Nanobody substitutions against a Pseudomonas protegens phage tail protein

Target, a phage tail protein from Pseudomonas protegens (possibly a single domain): MADRYYLEVAEDSRVLFRFDNVVNRGSIPDSAKPVSPEVFAKTLERREGVPYLLEDGSIEFKLLSGMTPDERQARMERAWRDNELLRTGGLRDRHRDEAEIGIASTLSDDQYSELLGYIQALRAWPQSEYFPLIEHRPAPPFWLAEQTQ

Starting nanobody, numbered sequentially along its chain: QVQLQESGGGLVQAGGSLTLSCAVSGLTLDILLVGWFRQAPGKEREFVAAILWDGSRTYYTDSVKGRFTISRDNAKNTVFLQMNSLKPEDTAVYYCAALDLLSYNYLYNPDDYDYWGQGTQVTVSS

The structures here are computed rather than measured, so every effect on binding is a prediction.

1. What happens with tryptophan in place of Asp111, a binder CDR3 residue that forms salt bridges with the target's Arg92 and Arg123? Result: The variant is predicted to bind more tightly and becomes the running best. Trp111 gives up both bridges and packs against Arg123, while the binder's Asp112 gains a bridge to the target's Arg81. Aromatic rings pack well on arginine, which may help offset the lost charge pairs.

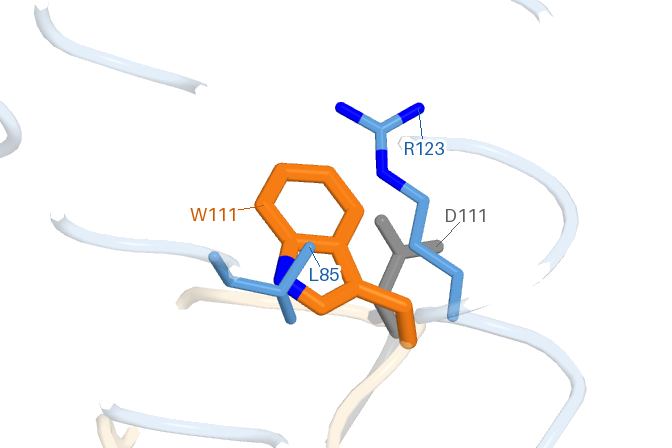
Tryptophan (orange) in place of Asp111 (gray, overlaid on the new pose), with the target's Leu85 and Arg123 (blue). The close-ups each come from a single predicted structure, whose polar contacts are dashed; the text goes by what most predictions agree on, which may be fewer bonds.

2. In CDR3, Leu101 makes a backbone hydrogen bond to the target's Arg14, and Asp112 pairs with its Arg81 but lies near its Asp82. What do proline in place of Leu101 and phenylalanine in place of Asp112 do? Result: A predicted gain carries both into the running best. Pro101 keeps the hydrogen bond, and Phe112 packs on the target's Asp82, Leu85 and Leu86. Covering leucines and removing charge repulsion plausibly help, though proline may also contribute.

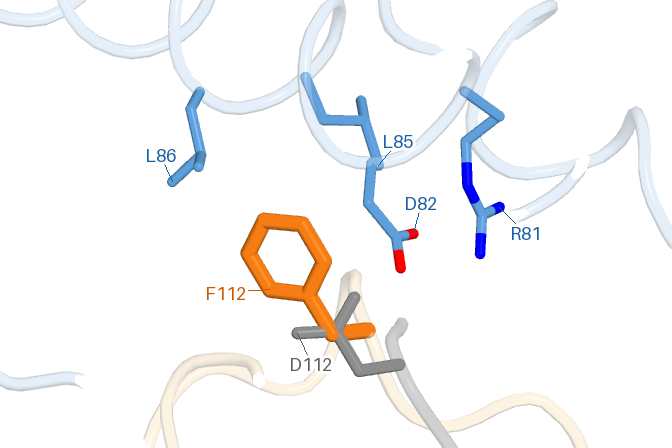
Phenylalanine in place of Asp112, with the target's Arg81, Asp82, Leu85 and Leu86.

3. How does CDR3 fare with isoleucine in place of Leu99, valine in place of Pro101 and phenylalanine in place of Leu107? Both leucines touch the target's Phe17, Leu107 also touches its Phe19, and Pro101 bonds to its Arg14. Result: The predicted loss is large. Phe107 retains both contacts, but Ile99 only grazes Phe17 and Val101 loses the hydrogen bond. A backbone bond from the binder's Asn105 to the target's Arg18 also disappears, suggesting a displaced loop.

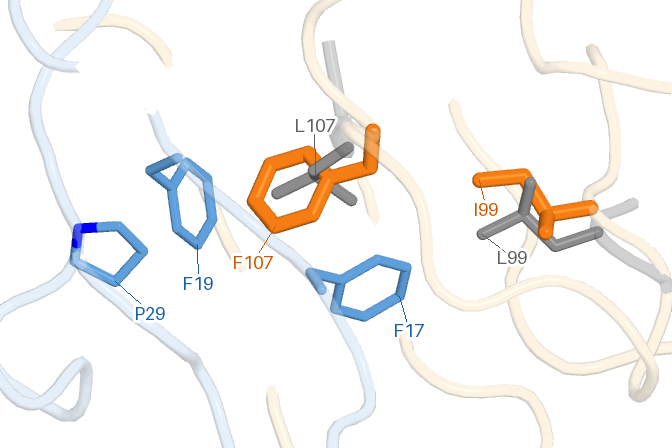
Phenylalanine in place of Leu107 and isoleucine in place of Leu99, with the target's Phe17, Phe19 and Pro29.

4. Arg57 in CDR2 binds the target's Glu8 and Val9 backbone. In CDR3, Asn105 shares a backbone bond with the target's Arg18, and Asn109 has no steady partner. What follows from lysine in place of Arg57, histidine in place of Asn105 and lysine in place of Asn109? Result: This design is predicted to bind more weakly. The bonds at 57 and 105 survive, His105 adds packing on the target's Leu16 and Phe17, and Lys109 brushes its Val23. The binder's Trp111 leaves the target's Leu85, but the contacts offer no clear explanation.

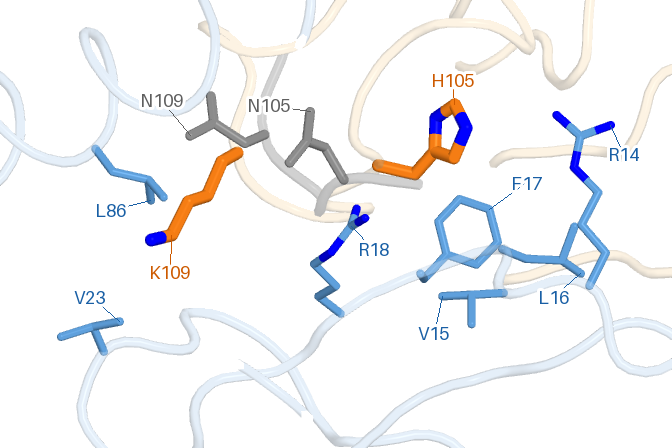
Histidine in place of Asn105 and lysine in place of Asn109, with target residues including Leu16, Phe17, Arg18 and Val23.

5. What about isoleucine in place of Arg57 alone, where arginine supplies a salt bridge to the target's Glu8 and a hydrogen bond to its Val9 backbone? Result: A predicted loss follows. Ile57 scarcely reaches Glu8, and its hydrocarbon side chain can form neither bond, the likely cause.

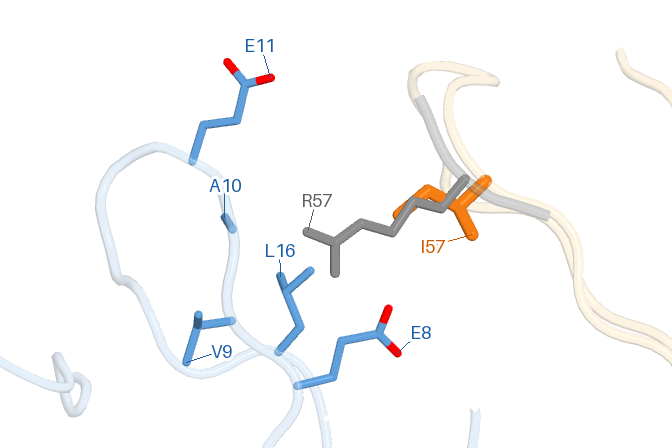
Isoleucine in place of Arg57, with the target's Glu8, Val9, Ala10, Glu11 and Leu16.

6. Tyr59 in CDR2 hydrogen-bonds to the target's Glu8 and packs on that residue, Phe17 and Pro29. What is the effect of threonine in place of Tyr59? Result: The variant is predicted to bind much more weakly, and its position on the target cannot be modeled reliably. Threonine retains a hydroxyl but probably lacks the reach and broad surface of the ring.

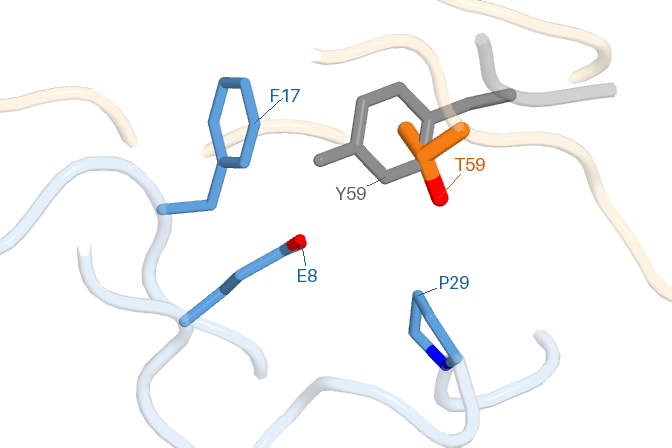
Threonine in place of Tyr59, with the target's Glu8, Phe17 and Pro29.

7. What does methionine in place of Leu29 do in CDR1, where leucine rests against the target's Glu71? Result: Predicted binding is essentially unchanged, and the running best stays. Met29 makes only light contact with the target's Leu64 and Glu71, suggesting that this position contributes little or accepts either hydrophobic side chain.

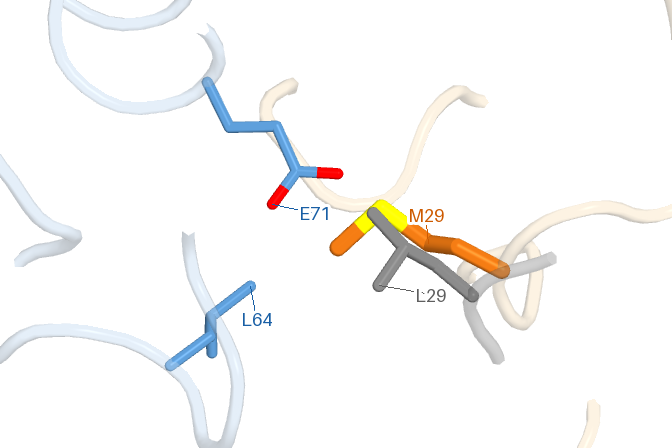
Methionine in place of Leu29, with the target's Leu64 and Glu71.

8. What comes of aspartate in place of Tyr59, asparagine in place of Leu102 and glutamate in place of Tyr106? Tyr59 contacts the target's Glu8, Phe17 and Pro29. In CDR3, Leu102 touches the target's Val50, Leu64, Met67 and Arg75, and Tyr106 its Arg18 and Leu86. Result: There is a large predicted loss, with no dependable pose. All three substitutions trade packing surface for polarity, and Asp59 might repel Glu8, but their effects cannot be separated.

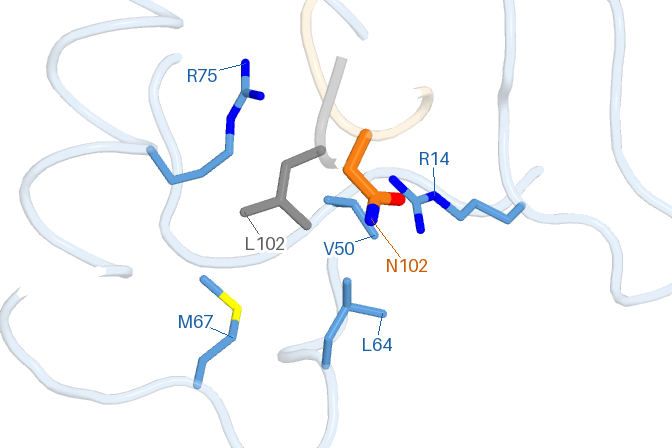
Asparagine in place of Leu102, overlaid on the earlier pose, with the target's Arg14, Val50, Leu64, Met67 and Arg75.

9. Leu99 and Leu107 meet the target's Phe17, Leu107 also meets its Phe19, and Pro101 bonds to its Arg14. How do aspartate in place of Leu99, lysine in place of Pro101 and valine in place of Leu107 fare? Result: The design is predicted to bind far more weakly. Val107 still touches both rings, but Asp99 leaves Phe17 and Lys101 finds no stable contact. As in trial 3, lost packing and altered loop shape are plausible causes.

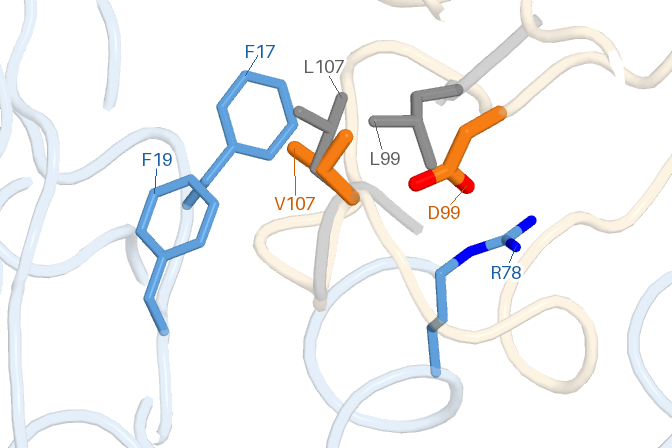
Valine in place of Leu107 and aspartate in place of Leu99, with the target's Phe17, Phe19 and Arg78.

10. What happens with glycine in place of Leu102, arginine in place of Tyr106 and aspartate in place of Trp111? Leu102 touches the target's Val50, Leu64, Met67 and Arg75, Tyr106 its Arg18 and Leu86, and Trp111 now its Leu85, Gly89, Arg92, Ile119 and Arg123. Result: Together they bring a large predicted loss. Asp111 forms a salt bridge with Arg123, but Gly102 and Arg106 make only glancing contacts. Reduced packing across CDR3 probably outweighs that bridge.

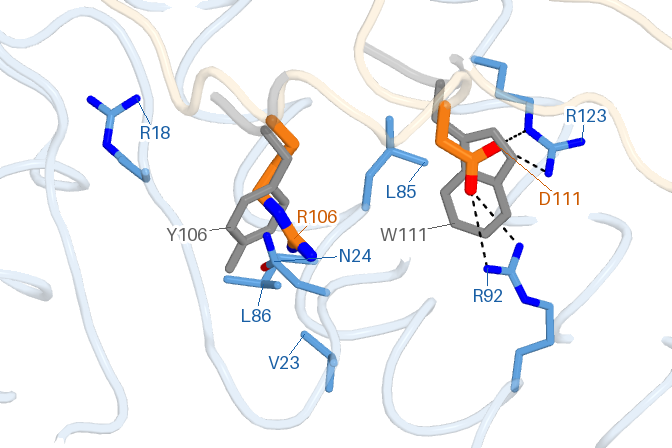
Aspartate in place of Trp111 and arginine in place of Tyr106, with target residues including Arg18, Leu86, Arg92 and Arg123.

11. Asp100 in CDR3 pairs with the target's Arg75 and Arg78, Leu102 lies against its Val50, Leu64, Met67 and Arg75, and Trp111 covers the patch from Leu85 to Arg123. What about glutamate in place of Asp100, tryptophan in place of Leu102 and aspartate in place of Trp111? Result: This combination is predicted to bind more tightly and becomes the running best. Glu100 keeps the Arg78 bridge, and Asp111 regains bridges to the target's Arg92 and Arg123. Trp102 packs on the target's Met67 and Glu71 and bonds through its backbone to Arg75. The larger ring may suit this surface, but no trial isolates it.

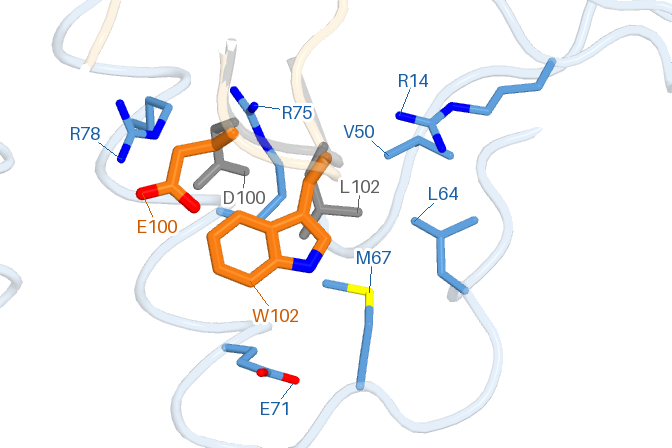
Tryptophan in place of Leu102 and glutamate in place of Asp100, with target residues including Met67, Glu71, Arg75 and Arg78.

12. Leu52 in CDR2 packs on the target's Phe17, while Pro110 and Tyr115 in CDR3 skim its Arg25 and Gln127, respectively. What follows from glycine in place of Leu52, glutamine in place of Pro110 and asparagine in place of Tyr115? Result: The predicted loss is large. Gly52 and Asn115 have no steady partners, and Gln110 just brushes the target's Arg123. The binder's Pro101 and Ser103 lose their bonds to the target's Arg14, so both lost packing and a shifted loop may matter.

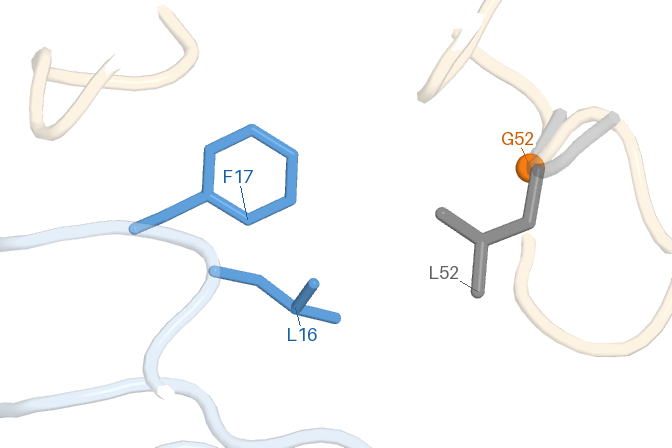
Glycine in place of Leu52, with the target's Leu16 and Phe17.

13. What does arginine in place of Tyr106 do by itself, where tyrosine packs on the target's Arg18, Phe40 and Leu86? Result: The variant is predicted to bind much more weakly. Arg106 touches these residues only lightly. It probably fills the partly hydrophobic site poorly and brings a positive charge near Arg18.

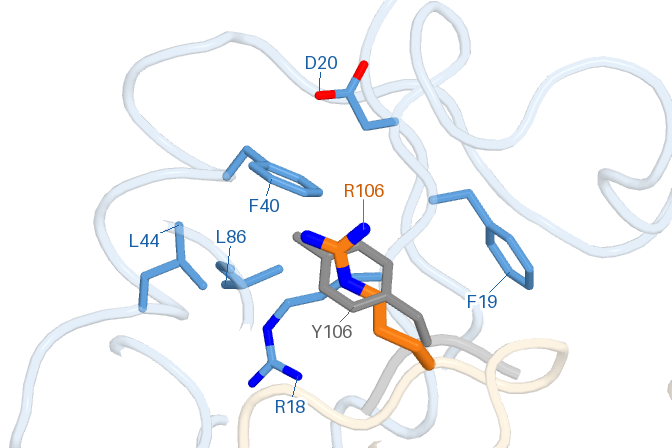
Arginine in place of Tyr106, with target residues including Arg18, Phe40 and Leu86.

14. Leu33 in CDR1 touches the target's Phe17. Tyr108 in CDR3 lies along its Phe19 and its Asn24 to Ser27 loop, bonding to the Ser27 backbone. How do tyrosine in place of Leu33 and serine in place of Tyr108 fare? Result: A large predicted loss follows. Tyr33 packs on the target's Leu16 and Phe17, but the binder's Leu52 leaves Phe17, and Ser108 offers just a hydrogen bond to Asn24. Crowding at 33 and lost surface at 108 could each contribute.

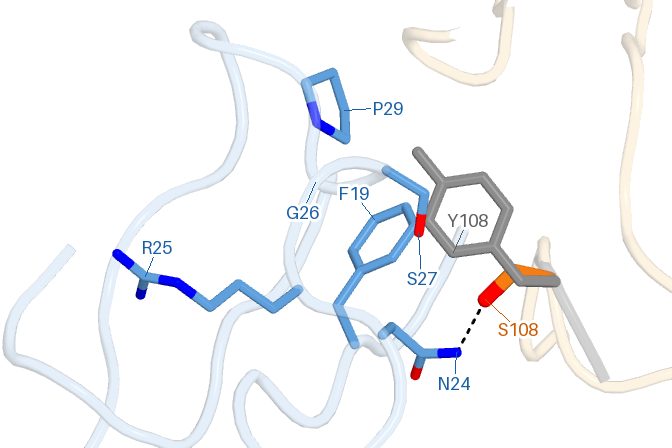
Serine in place of Tyr108, with the target's Phe19, Asn24 through Ser27, and Pro29.

15. What about aspartate in place of Leu52 and lysine in place of Leu107, where both leucines touch the target's Phe17 and Leu107 also touches its Phe19? Result: The pair is predicted to bind far more weakly, and no trustworthy pose emerges. Burying charges against this hydrophobic patch is probably costly.

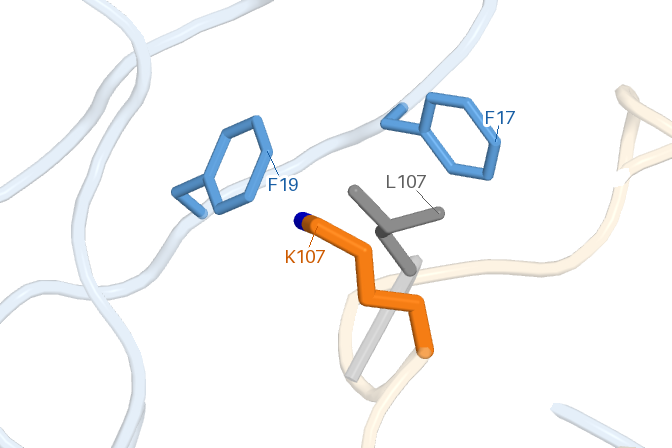
Lysine in place of Leu107, with the target's Phe17 and Phe19.

16. Phe112 rests on the target's Asp82, Leu85 and Leu86. What happens with serine in place of Phe112? Result: The outcome is a predicted loss. Ser112 makes no lasting contact, which suggests that the ring's packing matters beyond simply removing the original negative charge.

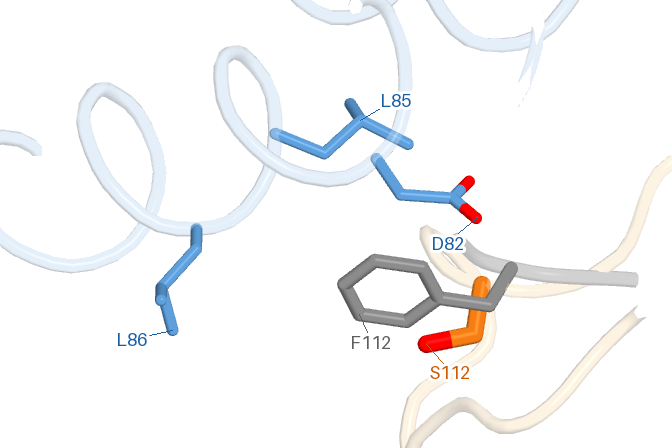
Serine in place of Phe112, with the target's Asp82, Leu85 and Leu86.

17. What comes of tyrosine in place of Leu33, leucine in place of Ser103 and arginine in place of Tyr106? Leu33 touches the target's Phe17, Ser103 in CDR3 makes a backbone bond to its Arg14, and Tyr106 touches its Arg18, Phe40 and Leu86. Result: The predicted loss is large, and the pose is too uncertain to interpret. Given trial 13, Arg106 could suffice to explain it.

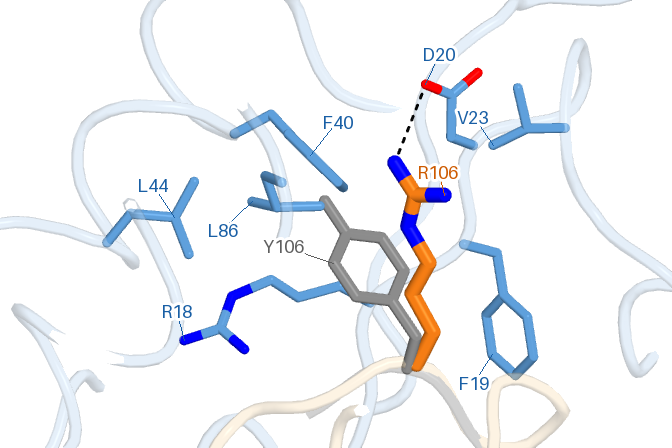
Arginine in place of Tyr106, with target residues including Arg18, Asp20, Phe40 and Leu86.

18. What is the effect of isoleucine in place of Leu52, which packs against the target's Phe17? Result: The variant is predicted to bind more weakly. Ile52 still packs there, although the binder's Ser103 loses its bond to the target's Arg14. Different branching may alter the fit, but the contacts leave the cause unclear.

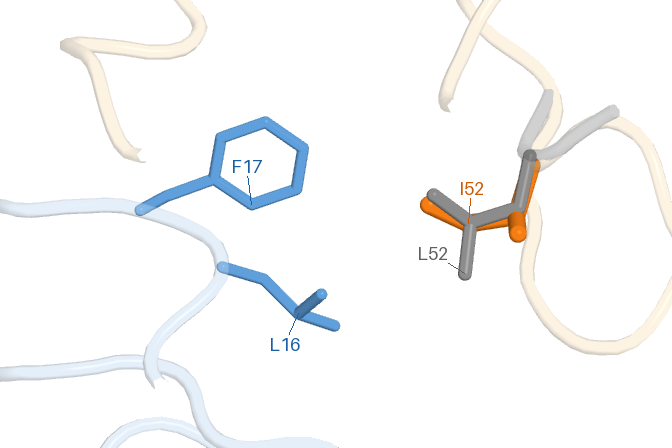
Isoleucine in place of Leu52, with the target's Leu16 and Phe17.

The best design overall comes from trial 11. It carries Glu100, Pro101, Trp102 and Phe112, with position 111 back at aspartate. It is predicted to bind much more tightly than the starting nanobody, and its modeled interface is moderately confident.

Final sequence: QVQLQESGGGLVQAGGSLTLSCAVSGLTLDILLVGWFRQAPGKEREFVAAILWDGSRTYYTDSVKGRFTISRDNAKNTVFLQMNSLKPEDTAVYYCAALEPWSYNYLYNPDFYDYWGQGTQVTVSS

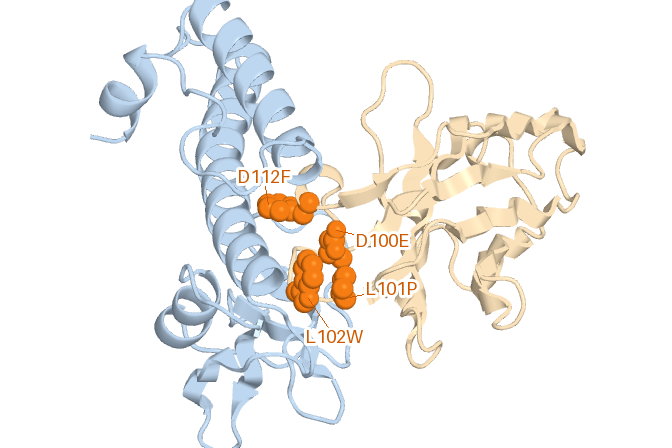
The final complex, with the target pale blue, the binder pale orange and side chains that differ from the start as orange spheres.

The predictions favor a binder that surrounds the target's Phe17 and Phe19 with hydrophobic side chains, here Leu33, Leu52, Tyr59, Leu107 and Tyr108. Single substitutions support leucine at 52, tyrosine at 59 and 106, phenylalanine at 112 on the target's helical leucines, and a positive residue at 57 facing its Glu8. Grouped substitutions suggest, less firmly, proline at 101, tryptophan at 102 and an acid at 100 facing the target's Arg78. Position 111 accommodates either aspartate or tryptophan beside the target's Arg123. The predictions argue against shrinking the aromatic contacts, placing charges against the Phe17 patch or putting arginine at 106.